# Reading mutations in a minibinder for a MarR family regulator

The target is a MarR family transcriptional regulator from Nitrobacteraceae: MIAPLVSDLDEQERALLAMDVAWVQWRSEFRQKIVAGGDKPVRSIFEADMIFAIVAHHALKGRPVTLKELATYFGSIATEATISRHIDDMVKNSLVERRLDGKDRRRMFLIPTRRLEGIGHQFEQARLRIMREHGFVWNGGKSTE

The starting binder has 63 residues: MSFIERYFLAAIERVKEEAKKTGDKEKAYSLAIDLAYYYFPGYINYDDAERLLKKAMKILDED

Backbone model:
């Protein structure tokens, strides 16, 4: 077996582990602010956050995606049906809107709302705080050895 | 066992330590599920991921 044991992690790797756990804990608790009515679906927070990033990124570039296009990013990780259920929840929670393609009315684009943009800012702030709490601080772009 | 599987179980041991301090096992179980999703996107629907999560739950239940 080549994989390291827990006891073989160095100080930095142990700090990264602690930071990962803290982030997942915060993100799991933050789910309550996203899901209206306290619905607690068994949906991956990784998949949700990946959808977040893809939908927002493409819309900012002026090339919003359809559900079918979005699903191609997931390969074998998640089915289109799974992604569709995430989108339904996001629409219900006012994070994403569906908008018809003016040229091909059978196509439905996924458009981020202002609420989703605000959540993105909150994610950034929480990530930075958790990193600092676990010893990871940005050095202003300076190289370290 | 792969490195990422060992790393996930190390994270579960940390969750267990926190649960001992707080006494909140239900929070620990919920967090373990989210950690599995975090480290194994797509794997939670496969037999190996299910076995790994069951092992995590056993670790949390000890003591």
């Amino acid at each position: 077996m080549i994989a390291p044991l827990v006891s073989d992690l160095d100080e930095q790797e142990r700090a990264l582990l602690a930071m990962d756990v803290a982030w997942v804990q915060w993100r799991s608790e933050f789910r309550q602010k996203i899901v209206a009515g306290g619905d607690k679906p068994v949906r991956s927070i990784f998949e949700a956050d990946m959808i977040f990033a893809i939908v927002a990124h493409h819309a900012l570039k002026g090339r919003p995606v359809t559900l079918k296009e979005l699903a191609t990013y997931f390969g074998s990780i998640a089915t289109e049906a799974t992604i569709s259920r995430h989108i339904d929840d996001m629409v219900k929670n006012s994070l994403v809107e569906r908008r018809l393609d003016g040229k091909d009315r059978r196509r439905m684009f996924l458009i981020p709302t202002r609420r989703l943009e605000g959540i993105g800012h909150q994610f950034e702030q929480a990530r930075l705080r958790i990193m600092r709490e676990h010893g990871f601080v940005w050095n202003g772009g300076k190289s370290t050895e | 066992m792969s490195f990422i599987e060992r790393y996930f179980l190390a994270a579960i041991e940390r969750v267990k330590e926190e649960a001992k301090k707080t006494g909140d096992k239900e929070k620990a179980y919920s967090l373990a599920i989210d950690l599995a999703y975090y480290y194994f996107p797509g794997y939670i629907n496969y037999d190996d991921a299910e076995r790994l999560l069951k092992k995590a739950m056993k670790i949390l239940d000890e003591d």

The binder's first helix lies along a largely nonpolar target surface that includes Leu5, Leu9, Leu17 and Val21. Its second helix crosses target Asp20, Val24 and Ser28 and reaches toward Ser44, while the following loop meets target Phe46 and Ile77.

Every structure and outcome here is a computed prediction, with no laboratory measurement behind it. Each round mutates the parent, meaning the best binder so far.

## Round 1: Glu18 to Gln, Tyr39 to Phe

Glu18, in helix 1, has no steady target contact. Tyr39, in helix 2, packs against target Asp20 and hydrogen-bonds to it. Does this variant lose affinity?

Result: No, it is predicted to gain affinity and becomes the parent. Gln18 grazes target Val21 and Gln25. Phe39 only brushes Asp20, which now hydrogen-bonds to binder Tyr7. That change of partner may make the Tyr39 hydroxyl dispensable, though neither mutation can be credited alone.

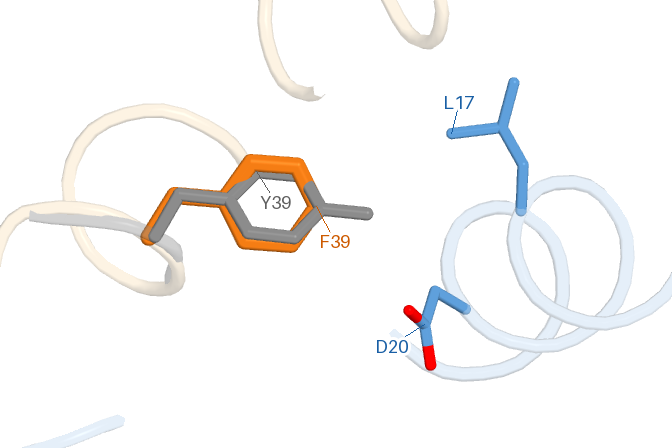
Tyr39 to Phe beside target Leu17 and Asp20, with the old side chain gray, the new one orange and target residues blue. The close-ups each come from a single predicted structure, whose polar contacts are dashed; the text goes by what most predictions agree on, which may be fewer bonds.

## Round 2: Tyr38 to Glu, Gly42 to Thr

Tyr38, in helix 2, rests on target Trp23 and Val24. Loop residue Gly42 forms a backbone hydrogen bond with target Ile77. What is the verdict?

Result: Unfavorable, with weaker predicted binding. Glu38 keeps Val24 and forms a salt bridge with target Arg27, but leaves Trp23. Thr42 has no steady contact. The salt bridge apparently cannot repay the lost ring packing, the lost backbone bond, or both.

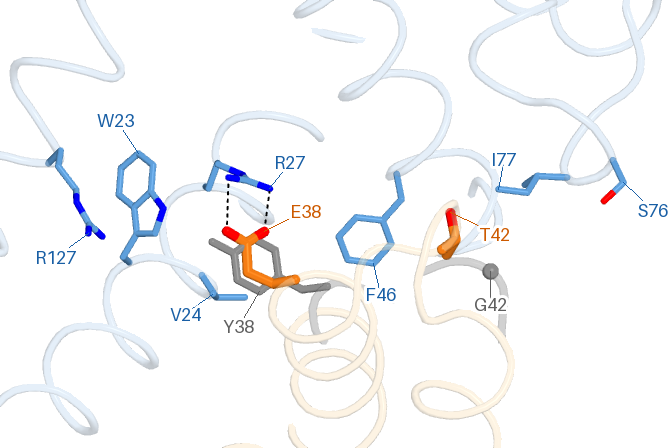
Tyr38 to Glu and Gly42 to Thr, with target Trp23, Val24, Arg27 and Ile77.

## Round 3: Pro41 to Gly

Pro41, in the loop after helix 2, packs against target Phe46. What does glycine do to affinity?

Result: It lowers predicted affinity. Gly41 makes only glancing contact with Phe46. Removing the proline ring probably costs both nonpolar surface and loop rigidity.

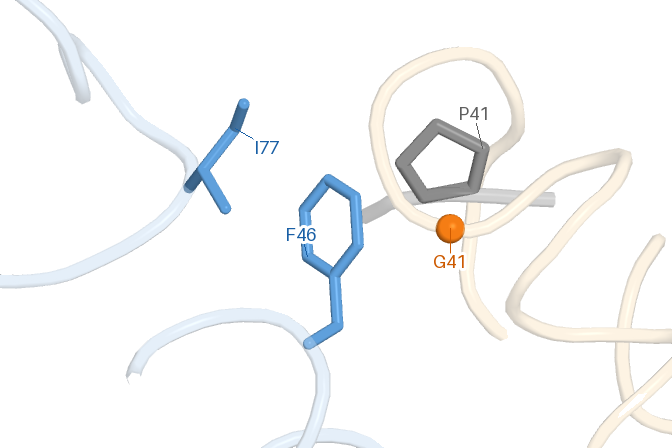
Pro41 to Gly near target Phe46 and Ile77.

## Round 4: Leu9 to Trp, Tyr37 to Gln

Leu9, in helix 1, touches target Leu5. Tyr37, in helix 2, lies against target Arg43 and Ser44. Is this variant predicted to be the better binder?

Result: No, it is predicted to be comparable, and the parent stays. Trp9 reaches target Ile2 instead, and Gln37 keeps only Ser44. The ring at position 37 seems dispensable, unless the two effects cancel.

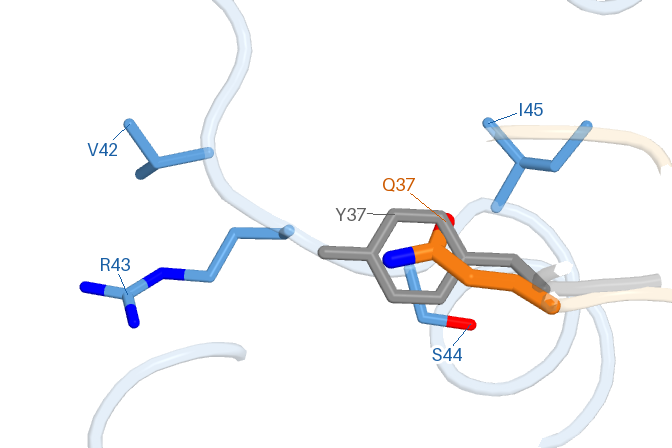
Tyr37 to Gln beside target Val42, Arg43, Ser44 and Ile45.

## Round 5: Arg14 to Ile

Arg14, in helix 1, lies across target Ala18 and Val21. Does isoleucine improve or worsen binding?

Result: Neither; the prediction looks neutral, so Arg14 stays. Ile14 packs against target Leu17 and Val21, while binder residues 3, 6 and 9 lose some packing. Arginine may serve here mainly through its hydrocarbon stem, which isoleucine can roughly replace.

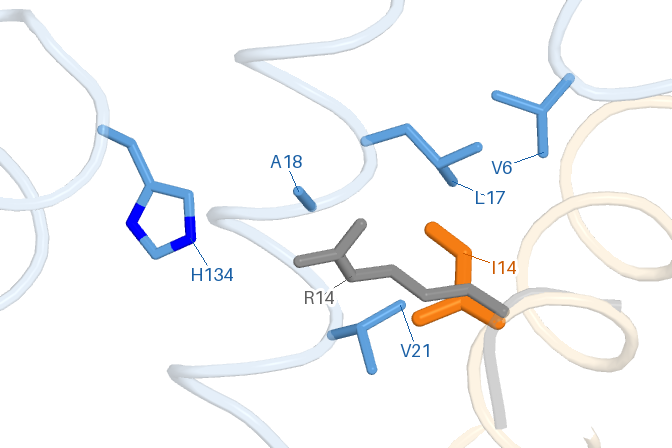
Arg14 to Ile among target Leu17, Ala18 and Val21.

## Round 6: Pro41 to Ala

The parent's Pro41 still sits against target Phe46. How does alanine rate?

Result: Most likely harmful to predicted binding. Ala41 retains the Phe46 contact, although binder Leu9 loses target Leu5. Since glycine also falls short, proline's ring shape or its restraint on the backbone probably matters.

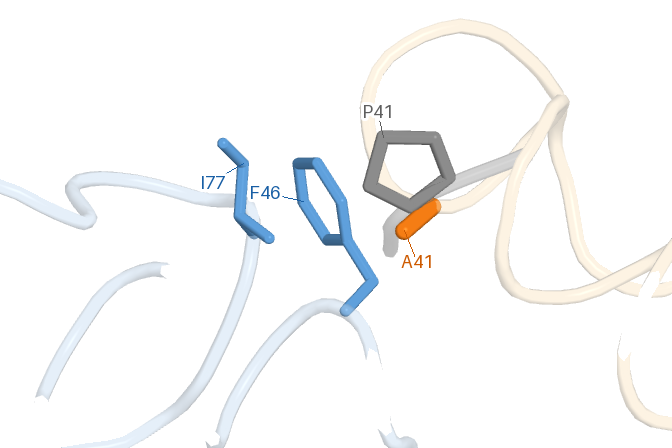
Pro41 to Ala with target Phe46 and Ile77.

## Round 7: Phe3 to Val, Leu31 to Ile

Phe3, early in helix 1, contacts target Leu9. Leu31, in helix 2, packs against target Val24 and Gln25. Does this variant lose affinity?

Result: Yes, the predicted loss is large, and no reliable bound arrangement emerges. Both replacements are nonpolar but branch close to the backbone, which could disturb the helices or their fit. Either may be responsible.

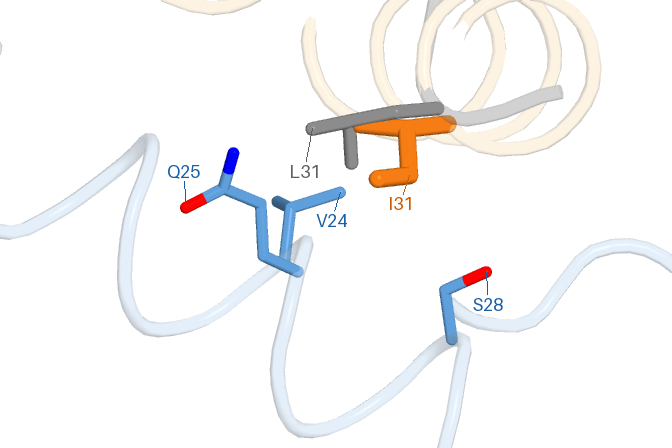
Leu31 to Ile near target Val24, Gln25 and Ser28.

## Round 8: Arg14 to Asp, Leu35 to Lys

Arg14 covers target Ala18 and Val21, and Leu35, in helix 2, covers target Val21 and Val24. What is the verdict?

Result: Strongly unfavorable, with far weaker predicted binding and no dependable placement on the target. A plausible cause is forcing a short acid, a lysine charge, or both onto the nonpolar patch around Val21.

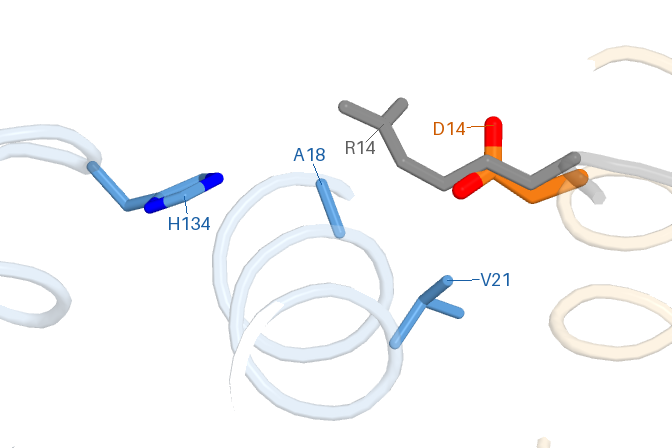
Arg14 to Asp with target Ala18, Val21 and His134.

## Round 9: Tyr37 to Asp

Tyr37 leans on target Arg43 and Ser44. What does aspartate do to affinity?

Result: It raises predicted affinity, making this the new parent. Asp37 hydrogen-bonds to target Ser44 and the backbone of Ile45, and packs against Ser44 and Phe46. A target helix begins here, and its exposed backbone NH groups probably suit a short, negatively charged side chain. The longer, neutral glutamine of round 4 makes no such bonds.

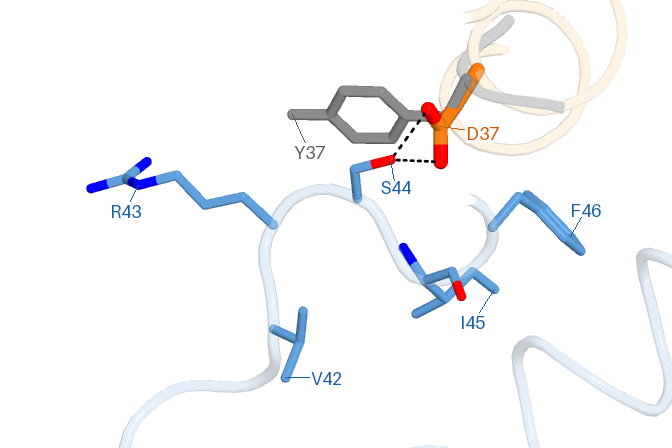
Tyr37 to Asp beside target Ser44, Ile45 and Phe46.

## Round 10: Lys25 to Ile, Ala36 to Leu

Both residues are in helix 2, and neither contacts the target steadily. Is this variant predicted to be the better binder?

Result: No, predicted binding is about the same, and the parent stays. Neither new side chain engages the target, though contacts elsewhere shift. Extra nonpolar bulk seems to offer little without a surface to meet.

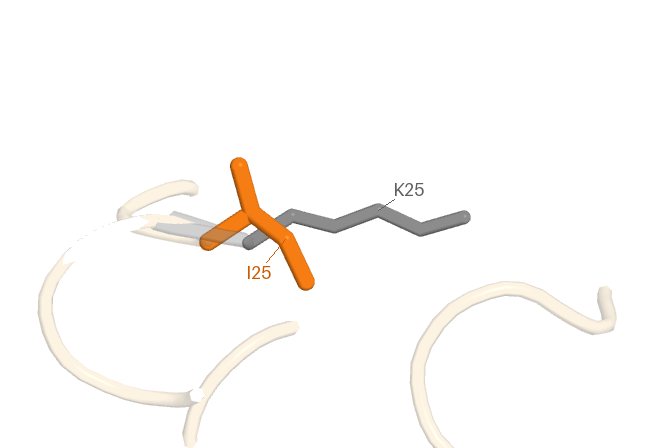
Lys25 to Ile, with no target residue close enough to draw.

## Round 11: Ala11 to Lys, Asp37 to Trp

Ala11, in helix 1, grazes target Leu17 and Val21. Asp37 hydrogen-bonds to target Ser44 and the Ile45 backbone. Does the pair improve or worsen binding?

Result: It greatly worsens predicted binding, leaving no trustworthy complex. Tryptophan cannot accept aspartate's hydrogen bonds, and lysine may crowd a tight nonpolar spot. Their separate effects are unknown.

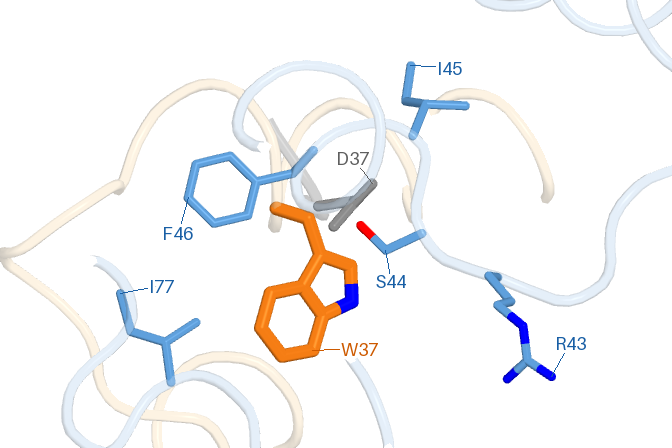
Asp37 to Trp near target Ser44, Ile45 and Phe46.

## Round 12: Phe3 to Tyr

In this parent, Phe3 only brushes target Leu9. How does tyrosine rate?

Result: Most likely neutral for predicted binding, so Phe3 stays. Tyr3 packs against target Glu13 and hydrogen-bonds to it. At the edge of the interface, that bond may be worth little more than the bonds to water it replaces.

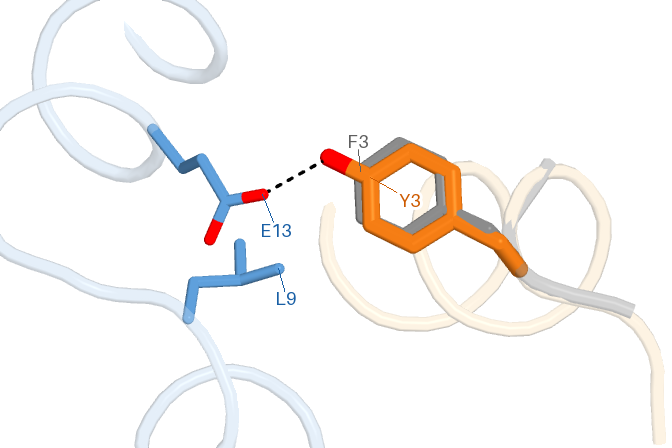
Phe3 to Tyr with target Leu9 and Glu13.

## Round 13: Ala10 to Asp, Ala11 to Val

In helix 1, Ala10 packs against target Leu5 and Val6, while Ala11 lightly touches target Leu17 and Val21. Does this variant lose affinity?

Result: Yes, predicted affinity falls sharply, and the binder cannot be placed with confidence. Aspartate brings charge to a nonpolar surface, and valine adds bulk where space may be scarce. Both also favor helices less than alanine does, so several causes are possible.

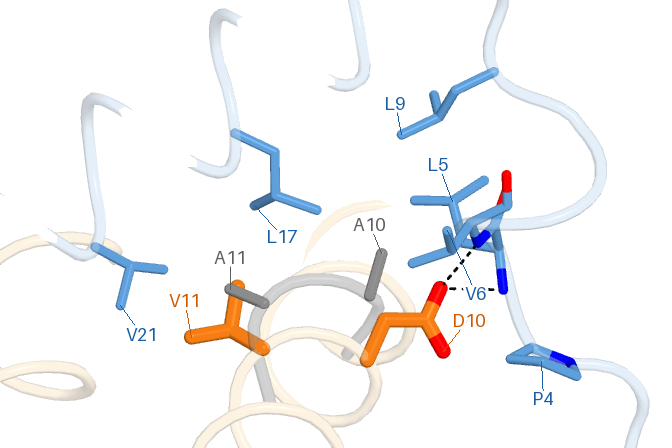
Ala10 to Asp and Ala11 to Val among target Leu5, Val6, Leu17 and Val21.

## Round 14: Phe3 to His, Phe8 to Tyr

Phe3 grazes target Leu9, while Phe8, also in helix 1, has no steady target contact. What is the verdict?

Result: Neutral, with predicted binding essentially unchanged and the parent retained. His3 brushes target Glu13, and Tyr8 remains unengaged. These peripheral positions appear to tolerate more polar rings.

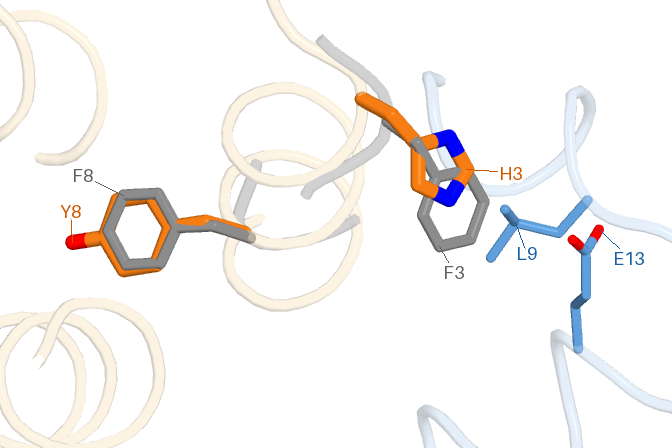
Phe3 to His and Phe8 to Tyr, with target Leu9 and Glu13.

## Round 15: Leu31 to Lys, Tyr38 to Lys

Leu31 meets target Val24 and Gln25. Tyr38 nestles against target Asp20, Trp23, Val24 and Phe46. What do two lysines do to affinity?

Result: They lower predicted affinity drastically, and no convincing complex forms. Both replace packing around Val24 with a flexible, charged side chain, which probably undermines helix 2's hold on the target.

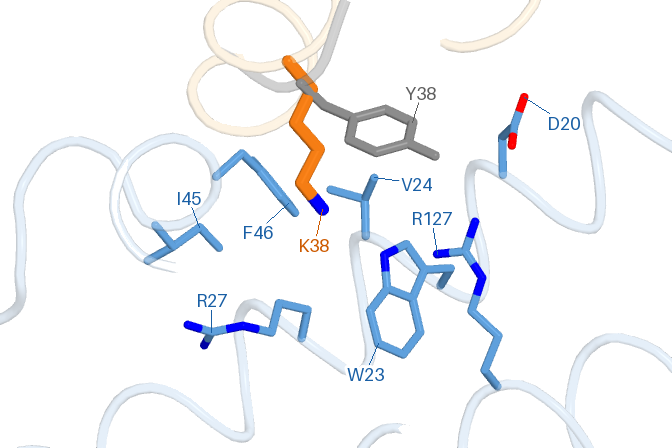
Tyr38 to Lys, laid onto the parent's pose, with target Asp20, Trp23, Val24 and Phe46.

## Round 16: Glu50 to Lys, Arg51 to Glu

These neighbors in helix 3 make no steady target contact. Is the variant with both charges reversed predicted to be the better binder?

Result: Yes, it is predicted to be better and becomes the parent. Neither new residue engages the target. Elsewhere, binder Asp37 trades packing on target Phe46 for a hydrogen bond to its backbone. Binder Tyr38 leaves target Asp20, packs against Ile45 and hydrogen-bonds to Asp49. The contacts do not explain how the mutations cause this shift.

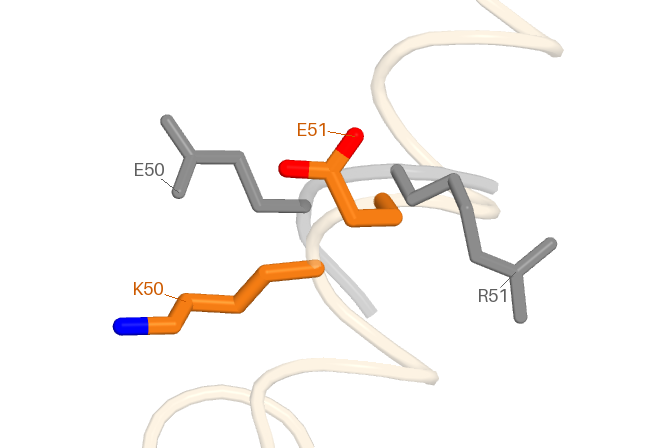
Glu50 to Lys and Arg51 to Glu, with no target residue near enough to show.

## Round 17: Phe3 to Tyr, Arg14 to Ile

Phe3 now packs against target Leu9, and Arg14 against target Ala18 and Val21. Does the pair improve or worsen binding?

Result: It worsens predicted binding, so the parent stays. Tyr3 only grazes target Leu5, while Ile14 covers target Leu17, Ala18 and Val21. Binder Tyr7, Tyr38 and Asn45 lose hydrogen bonds to target Leu16, Asp49 and Ser76, respectively, suggesting a shifted fit. Mutations that are neutral separately in earlier parents need not be neutral together in a new one.

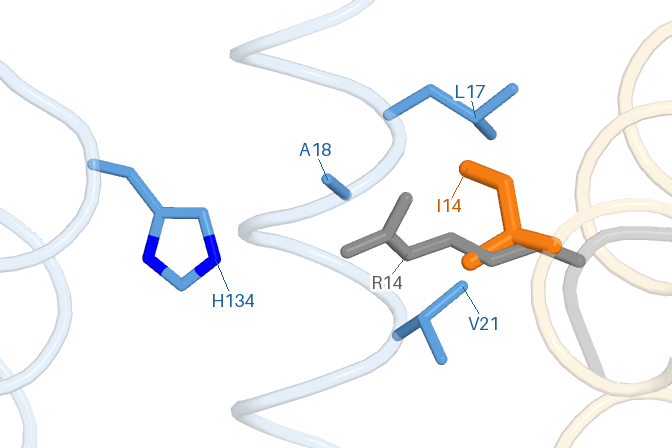
Arg14 to Ile beside target Leu17, Ala18, Val21 and His134.

## The best design

The round 16 design is the best overall, with a confidently modelled interface and far better predicted binding than the start. It carries Glu18 to Gln, Tyr39 to Phe, Tyr37 to Asp, Glu50 to Lys and Arg51 to Glu.

Its sequence is: MSFIERYFLAAIERVKEQAKKTGDKEKAYSLAIDLADYFFPGYINYDDAKELLKKAMKILDED

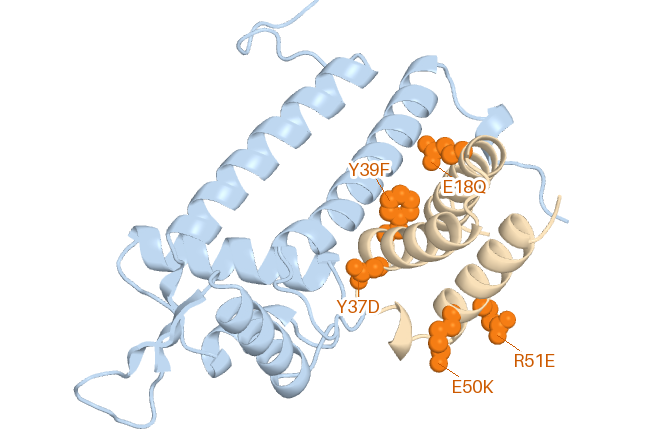
The final complex, with the target pale blue, the binder pale orange and side chains that differ from the start as orange spheres.

## What this target wants

The predictions favor nonpolar packing over target Val21 and Val24, supplied by binder Leu31, Leu35, Tyr38 and the stem of Arg14. Small residues appear to suit binder positions 10 and 11, facing target Leu5 and Leu17.

Well-placed polar groups complete the modelled interface. Binder Tyr7 hydrogen-bonds to target Asp20 and the Leu16 and Leu17 backbone, while binder Asp34 pairs with target Ser28 and Arg31. The clearest single gain is a short acid at binder position 37, facing target Ser44 and the helix that follows. Proline is favored at binder position 41, against target Phe46 and Ile77, whereas position 3 accepts several kinds of ring.

The predictions argue against adding charge over the nonpolar patches, enlarging the close-fitting alanines, or loosening the loop at Pro41. The largest losses all come from paired mutations, so they warn about regions more firmly than about individual residues.